Side-chain preferences of a minibinder against a Chromobacterium solute-binding protein

The binder covers a surface of helices, strands and loops on the solute-binding protein family 3/N-terminal domain-containing protein from Chromobacterium. Prolines, aliphatic side chains and aromatic rings lie across this surface, interspersed with polar and acidic groups.

Target sequence: MSKSALALLTLLAGGWVHAAPVLRIVVGSAEPAPFIQQTSSQLSGPVIDLARQAAEHCGLHAQFQQLPARRLLRSLALNQADAAAMLSFQTDRAKQMLYPMRGELADSRLRLTALSYVLYVPQTSTLRWDGHRLDLPEDDSVGVNRGWSVIRVLKARRIPTEAGADLEENFAKLQAGRIAAFAMHEPGGDAYLAQHPQLRMKKLLPPLKTENSYLVFGKAYGQAHPERMRCVWNQLPSLRRQLDLP

The starting design is a helical minibinder of 93 residues: DDYFEMYMEIQLYFLNLRWLIKRSGISEEQKEKLLKELTKEEAKFYSEAIKIAAMAAEGEDGKEEAQEKLKELRKELKKFYKEMKAKIKALDS

Predicted starting complex, target first:
Amino acid sequence: MSKSALALLTLLAGGWVHAAPVLRIVVGSAEPAPFIQQTSSQLSGPVIDLARQAAEHCGLHAQFQQLPARRLLRSLALNQADAAAMLSFQTDRAKQMLYPMRGELADSRLRLTALSYVLYVPQTSTLRWDGHRLDLPEDDSVGVNRGWSVIRVLKARRIPTEAGADLEENFAKLQAGRIAAFAMHEPGGDAYLAQHPQLRMKKLLPPLKTENSYLVFGKAYGQAHPERMRCVWNQLPSLRRQLDLP
Amino acid sequence: DDYFEMYMEIQLYFLNLRWLIKRSGISEEQKEKLLKELTKEEAKFYSEAIKIAAMAAEGEDGKEEAQEKLKELRKELKKFYKEMKAKIKALDS
């Protein structure tokens, strides 16, 4: 008997083992995030772990392939991959592929990860922020780092801004009461304050702006397997918190 | 925003390094020391990215210099990452 016939018989004798359906996930090759470690062509890292665990909770086996950005989008469009990781939301892109939607926008609760801008204030501050309006006193301003796009967001909301040169200058102004709040991305502000525990600051919620990245599905996959797609998305909030991802 | 991409890169590199530390067999005391080191180094990379963004706001000459500095920062980030991975591996041995 050939080696092929013996292998076939071995599989039949192994009982009823159901291989989990595969979810083919493409990841951008822009160096080096998400993080790649090779073991027999397997990818690993915290975002990879998040997507893998989410798929596993839905009875799917995730397989990952790294591709350049243009090939990644094309593979999704041509149904050569089922999903793509780490895509930001874009209105035009949402016409071509499936994001976890809430109304007209992607649902930030179902993201893979985020980068947020937040308002830092002194611990004693009574400044109120609801996500749209800041109860800024007439003569006060919000500090920003010079050249940052968040200044456009604040100006569009008619919030007076004052540009500072760096983190040290802006936090010093905040401590001295020269600015009422400092608009800064959360990882950078938190890392700075961890090195300067004498600065007693707090963050206002919600974030001023959040840039989310998503696990995005191809239209063909989502049409064929809508319940799998939704199951995977629905795992992300809890698993993201367990993995300590933002 | 061009500089948002750089901040996301820094964030993802440091998330990966923290993930490597968390899953290692290194003692809890040594993990705490490494995580403190990462927070300090992360702050340095964000501070440099902020200076580069300020430089880019200084007109066309500033934009050109900022792009060169951004390339240097990415190179430094990759070097730091490789060195830190090697350090974690050595401590886990």
């Amino acid at each position: 008997m050939s080696k092929s016939a013996l292998a076939l018989l071995t599989l039949l004798a192994g009982g009823w083992v159901h291989a989990a359906p595969v979810l083919r996930i493409v990841v951008g090759s822009a160096e080096p995030a998400p993080f790649i470690q090779q073991t027999s062509s397997q990818l690993s890292g915290p975002v990879i772990d998040l997507a893998r665990q989410a798929a596993e909770h839905c009875g799917l086996h995730a397989q990952f392939q790294q591709l350049p950005a243009r090939r990644l989008l094309r593979s999704l469009a041509l149904n050569q991959a089922d999903a793509a990781a780490m895509l930001s939301f874009q209105t035009d892109r949402a016409k071509q592929m499936l994001y976890p939607m809430r109304g007209e926008l992607a649902d930030s609760r179902l993201r893979l990860t985020a980068l947020s801008y937040v308002l830092y204030v002194p611990q004693t501050s009574t400044l109120r922020w609801d996500g749209h309006r800041l109860d800024l006193p007439e003569d006060d301003s919000v500090g920003v780092n010079r050249g940052w796009s968040v200044i456009r967001v604040l100006k569009a909301r008619r919030i007076p801004t004052e540009a500072g040169a760096d983190l040290e200058e802006n936090f010093a102004k905040l401590q001295a009461g020269r600015i009422a709040a400092f608009a800064m991305h959360e990882p950078g502000g938190d890392a700075y304050l961890a090195q300067h525990p004498q600065l007693r600051m707090k963050k206002l919620l919600p974030p001023l702006k959040t840039e989310n990245s998503y696990l995005v599905f191809g239209k063909a996959y989502g049409q064929a397997h809508p319940e799998r797609m939704r199951c995977v998305w629905n795992q992300l909030p809890s698993l993201r918190r367990q993995l300590d991802l933002p | 925003d061009d500089y948002f991409e750089m901040y996301m890169e820094i964030q993802l590199y440091f998330l990966n390094l923290r993930w490597l530390i968390k899953r290692s067999g290194i003692s809890e005391e040594q993990k705490e020391k490494l995580l403190k080191e990462l927070t300090k180094e992360e702050a340095k990379f964000y501070s440099e990215a902020i200076k580069i963004a300020a430089m880019a706001a200084e007109g066309e000459d500033g934009k050109e210099e900022a792009q060169e500095k951004l390339k240097e920062l990415r190179k430094e980030l990759k070097k730091f990452y490789k060195e830190m991975k090697a350090k974690i591996k050595a401590l886990d041995s």

All structures and binding outcomes described here are computational predictions, and none comes from an assay. Each mutant is made from the working design, the best design so far, and is compared with it. Mutations always refer to the binder.

1. Asp1 to Leu with Ala43 to Val is predicted to be severely damaging. In the starting design, Asp1 hydrogen-bonds to the target's Ser149, while Ala43, in helix 2, rests against the target's Ala191. The mutant cannot be placed reliably on the target, and neither mutation can be blamed individually. Both are discarded.

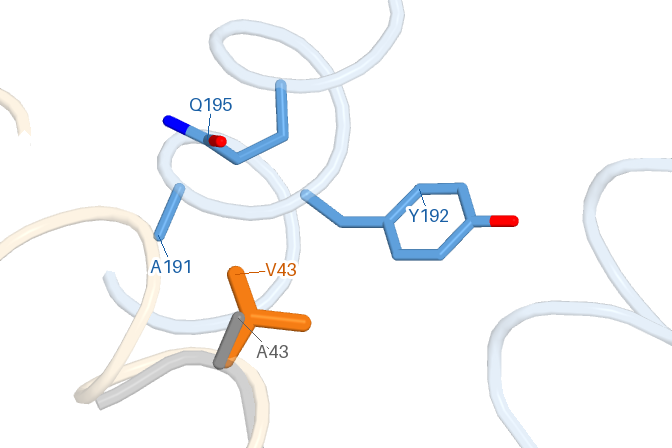
Ala43 to Val beside target Ala191, Tyr192 and Gln195, with the old side chain gray, the new one orange and target residues blue. Only one of the repeated predictions is pictured each time, with dashes for its possible hydrogen bonds; some don't hold up in repeat predictions, and the text doesn't count them.

2. Gln11 to Leu with Asn16 to Tyr, both in helix 1, leaves predicted binding about the same. Leu11 gives up a hydrogen bond to the backbone of target Ala114 but adds contact with Leu115. Tyr16 stays on target Pro46, exchanging Phe35 for Pro34 and Gly45. New packing may offset the lost bond, but the pair is not retained.

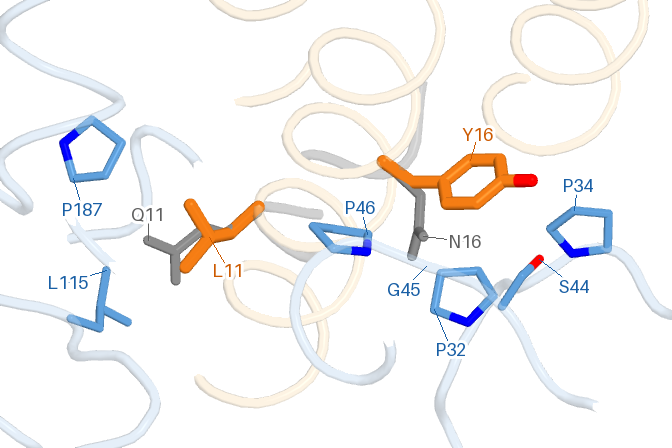
Gln11 to Leu and Asn16 to Tyr, with target Pro34, Pro46, Leu115 and Pro187.

3. Tyr46 to Phe, in helix 2, gives a mutant predicted to bind much more tightly. Both rings lie against target His185, Pro187 and Gly188, so these contacts do not explain the gain. The tyrosine hydroxyl may be costly to bury without a partner. Elsewhere, binder Glu42 and Tyr81 gain contact with target Ala191 and Ile36, respectively. Phe46 enters the working design.

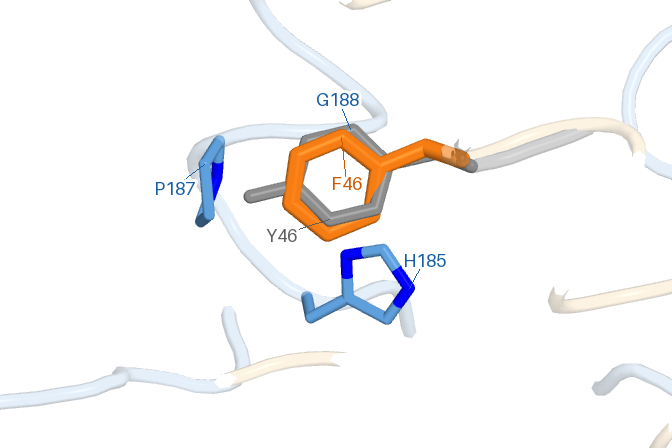
Tyr46 to Phe, with target His185, Pro187 and Gly188.

4. Leu12 to Asn with Ser47 to Asn underperforms in silico. Leu12, in helix 1, touches target Pro34 and Met86, whereas Asn12 keeps only Pro34. In helix 2, Asn47 gains a hydrogen bond to the backbone of target Leu167. The lost hydrophobic contact may outweigh this bond, and the pair is set aside.

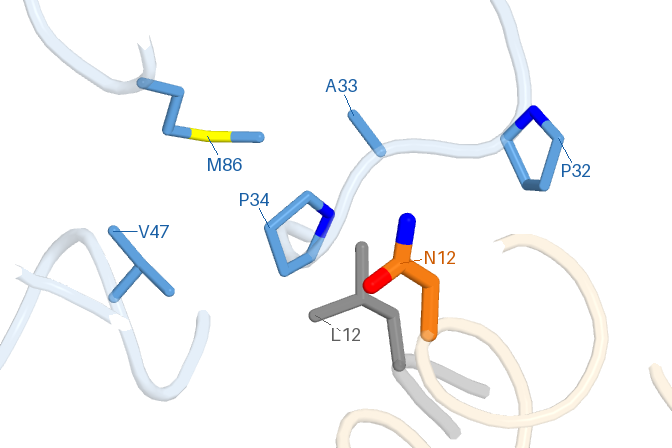
Leu12 to Asn, with target Pro32, Pro34 and Met86.

5. With Lys40 to Ser and Ala43 to Phe, the design is predicted to bind far more weakly. The original helix 2 residues meet target Gln195 and Ala191, respectively, but the mutant has no dependable binding geometry. A phenyl ring may crowd the space that alanine occupies, although losing the lysine could also matter. Neither mutation is kept.

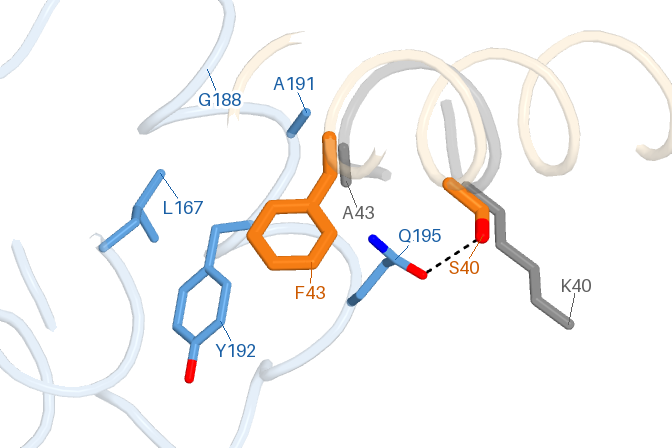
Lys40 to Ser and Ala43 to Phe, with target Ala191, Tyr192 and Gln195.

6. Lys78 to His, in helix 3, is predicted to be damaging. Lysine forms a salt bridge with target Glu31, whereas histidine only grazes Ala33. Being shorter and mostly uncharged, histidine probably cannot sustain the pairing. Binder Trp19 also loses its hydrogen bond to target Asp49. Lys78 stays.

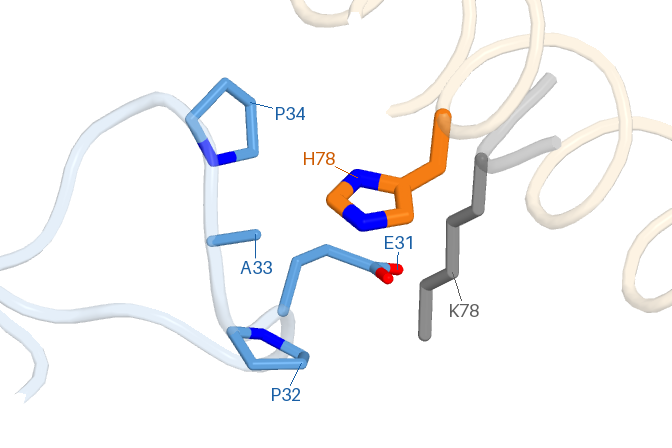
Lys78 to His, with target Glu31 and Ala33.

7. Leu12 to Asn alone underperforms by a wide margin in silico. Leucine's close fit against target Pro34 and Met86 dwindles to marginal contact, suggesting that a polar amide suits this nonpolar patch poorly. The penalty exceeds that of mutant 4, where Asn47 may partly compensate. Leu12 is retained.

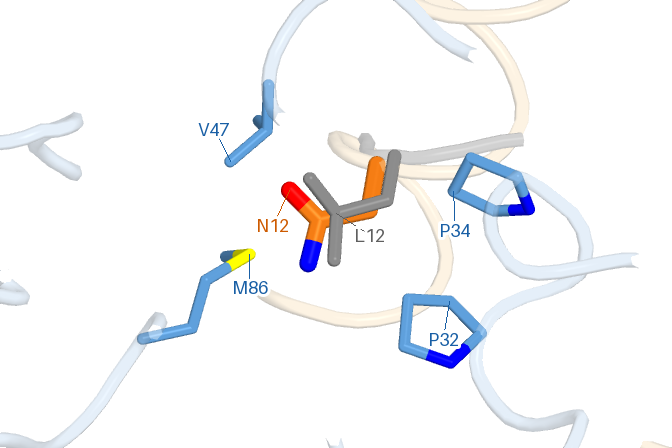
Leu12 to Asn, with target Pro34, Val47 and Met86.

8. The Phe4 to His mutant is predicted to bind more weakly. Near the start of helix 1, phenylalanine contacts target Leu115 and Glu211, while histidine keeps only Glu211. Binder Asn16, Trp19 and Leu20 also lose contact with target Ile36. In this sequence, the cost may come from looser packing along the helix. The working design is unchanged.

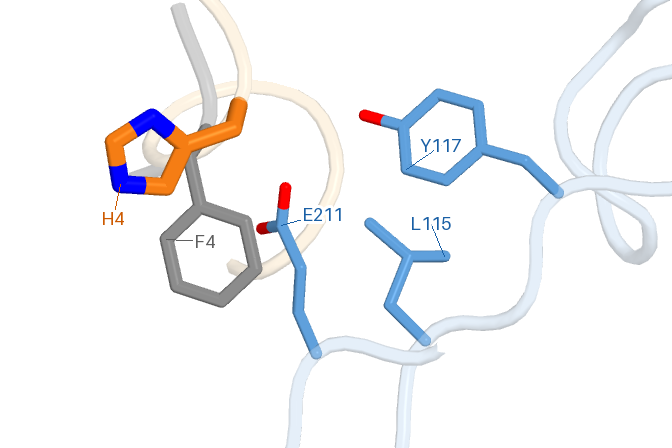
Phe4 to His, with target Leu115, Tyr117 and Glu211.

9. Trp19 to Thr, in helix 1, is predicted to be highly damaging. The indole spreads over target Ile36, Gly45 and Pro46 and donates a hydrogen bond to Asp49. No reliable complex emerges with threonine, which is presumably too small to do both jobs. Trp19 remains.

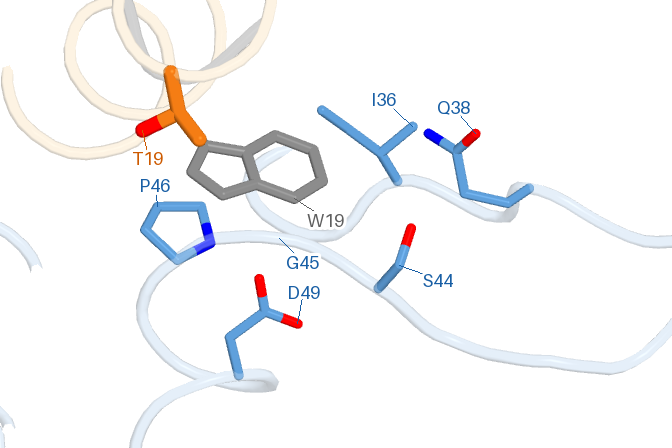
Trp19 to Thr, overlaid on the working design's pose, with target Ile36, Gly45, Pro46 and Asp49.

10. Tyr7 to Val, in helix 1, outperforms the working design in silico. Valine loses the hydrogen bond to target Trp148, yet still touches Trp148 and His185 and adds Leu115. Binder Tyr3 now meets target Trp148, and binder Asn16 bonds to the backbone of target Ala33. The smaller side chain may let the helix settle more favorably. Val7 is carried forward.

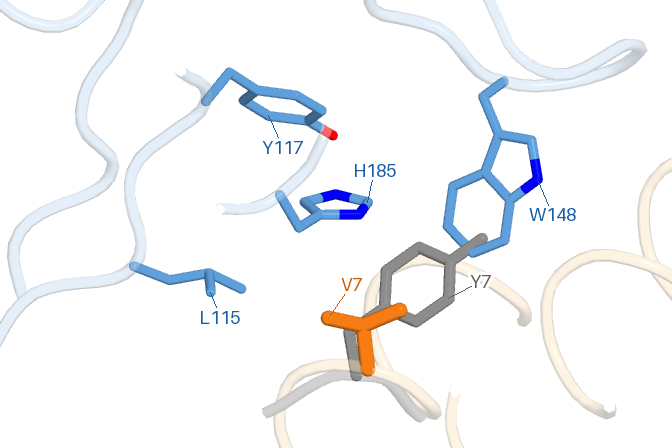
Tyr7 to Val, with target Leu115, Trp148 and His185.

11. Phe4 to His with Glu9 to Gln, both in helix 1, is predicted to be advantageous. His4 keeps target Glu211 but loses Leu115 and Tyr117, while Gln9 leaves target Pro32 and only brushes Glu31. These contacts do not explain the gain. Removing a negative charge near Glu31 may ease repulsion, but Gln9 is not tested alone, and Val7, absent from mutant 8, could alter the effect of His4. Both mutations join the working design.

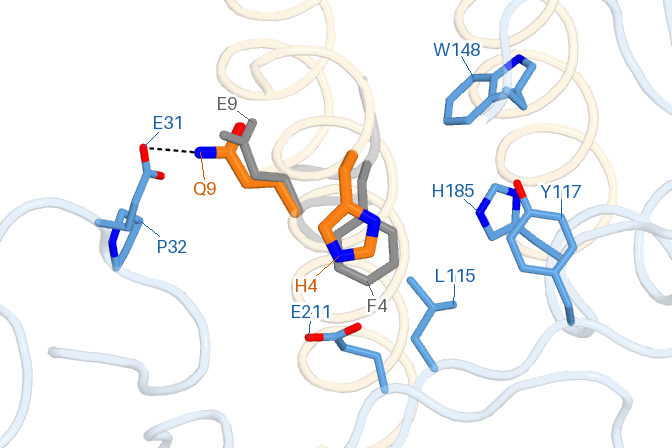
Phe4 to His and Glu9 to Gln, with target Glu31, Pro32, Leu115 and Glu211.

12. Asn16 to Tyr alone yields a design predicted to bind more weakly. Asparagine contacts target Ile36 and Pro46. Tyrosine leaves Ile36, adds Gly45 and hydrogen-bonds to Asp49, while binder Trp19 loses its own bond to that aspartate. The larger ring may disturb the local fit in this sequence, which differs from mutant 2 at position 11 and elsewhere. Asn16 stays.

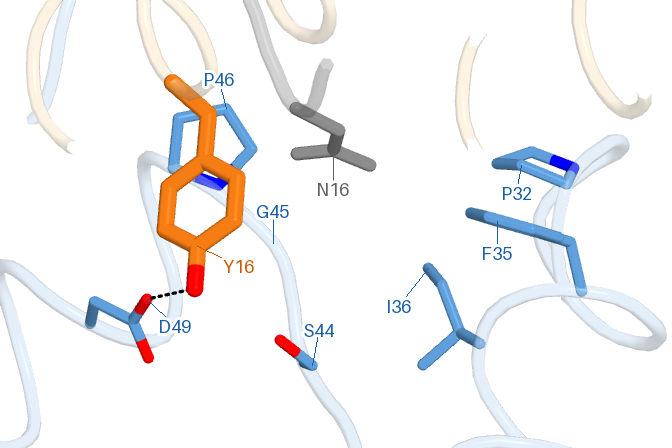
Asn16 to Tyr, with target Ile36, Gly45, Pro46 and Asp49.

13. Ala43 to Val is predicted to be tolerated, with essentially no change. Valine keeps target Ala191 and reaches Tyr192, but binder Ile50 and Lys51 lose target Asp166, so gains and losses may cancel. This casts suspicion on Asp1 to Leu in mutant 1, although the surrounding sequence has since changed. Val43 is not adopted.

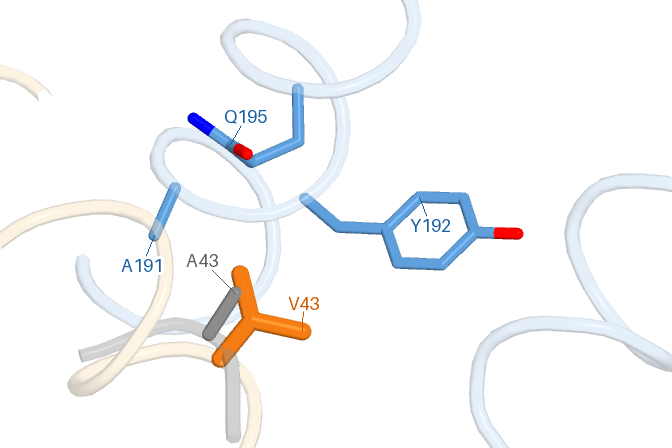
Ala43 to Val, with target Ala191, Tyr192 and Gln195.

14. Ser47 to Asn performs about as well as the working design in silico. Serine scarcely reaches target Leu167 and Tyr192, whereas asparagine lies against Leu167 and hydrogen-bonds to its backbone. The new bond may merely repay the cost of stripping water from the amide. Ser47 is kept.

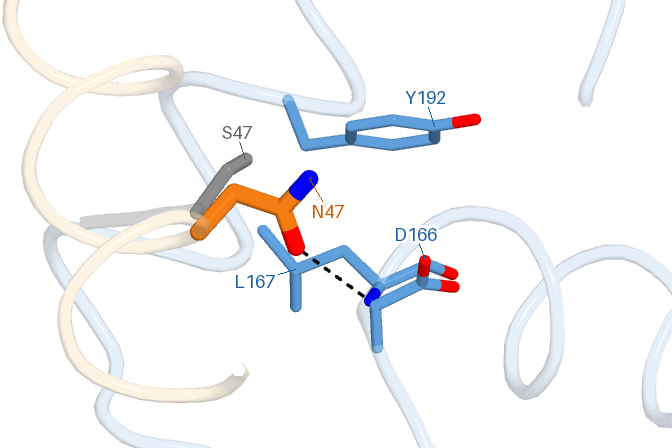
Ser47 to Asn, with target Asp166, Leu167 and Tyr192.

15. Asn16 to Tyr with Ala43 to Val underperforms in silico. Tyr16 again leaves target Ile36, this time hydrogen-bonding to Gln37, and Val43 again adds target Tyr192. Binder Leu15 also loses target Leu245. The two single mutants point to Tyr16 as the likelier cause, and the pair is dropped.

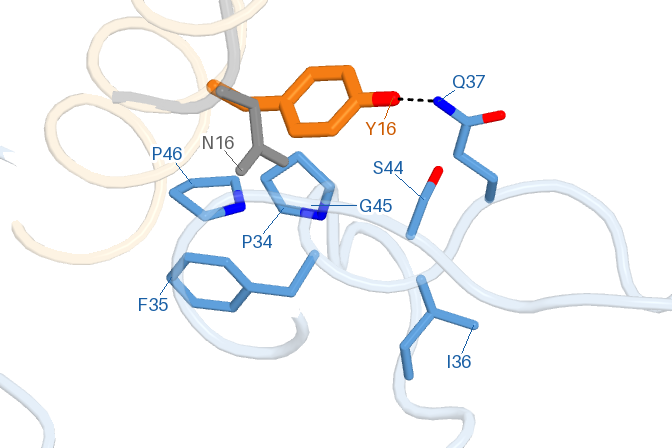
Asn16 to Tyr, with target Pro34, Ile36, Gln37 and Pro46.

The best design overall is mutant 11, which carries Phe4 to His, Tyr7 to Val, Glu9 to Gln and Tyr46 to Phe. It is predicted to bind much more tightly than the starting design, and its interface is modelled with confidence.

Final sequence: DDYHEMVMQIQLYFLNLRWLIKRSGISEEQKEKLLKELTKEEAKFFSEAIKIAAMAAEGEDGKEEAQEKLKELRKELKKFYKEMKAKIKALDS

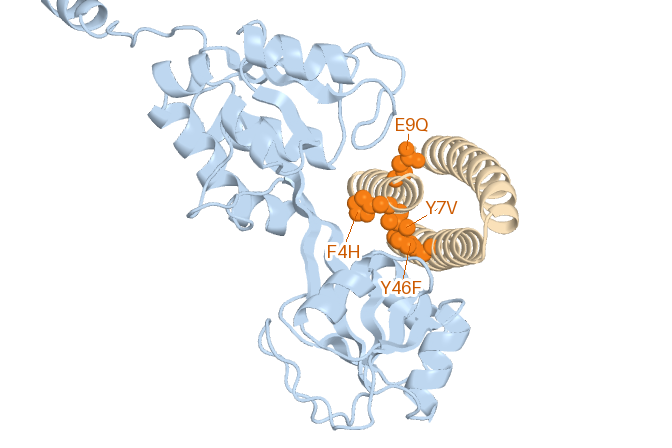
The final complex, with the target pale blue, the binder pale orange and side chains that differ from the start as orange spheres.

Against this target, the predictions favor well-fitted nonpolar side chains on helices 1 and 2, supported by a few polar contacts. Helix 1 is best served by tryptophan at 19, covering target Ile36 and Pro46 while bonding to Asp49, by leucine at 12 against target Pro34 and Met86, and by a compact valine at 7 beside target Trp148 and His185. In helix 2, position 46 prefers an aromatic ring without a hydroxyl against target Pro187 and Gly188. Near target Glu31, lysine is preferred to histidine at binder position 78. His4 and Gln9 are supported only as a pair, in the presence of Val7.

The predictions argue against a polar Asn12, a small Thr19 and a bulky Tyr16 alongside Gln11, as well as the pairs Leu1 with Val43 and Ser40 with Phe43. Position 43 accepts alanine or valine in the final sequence. An extra hydrogen bond, as with Asn47, is not by itself enough to improve predicted binding.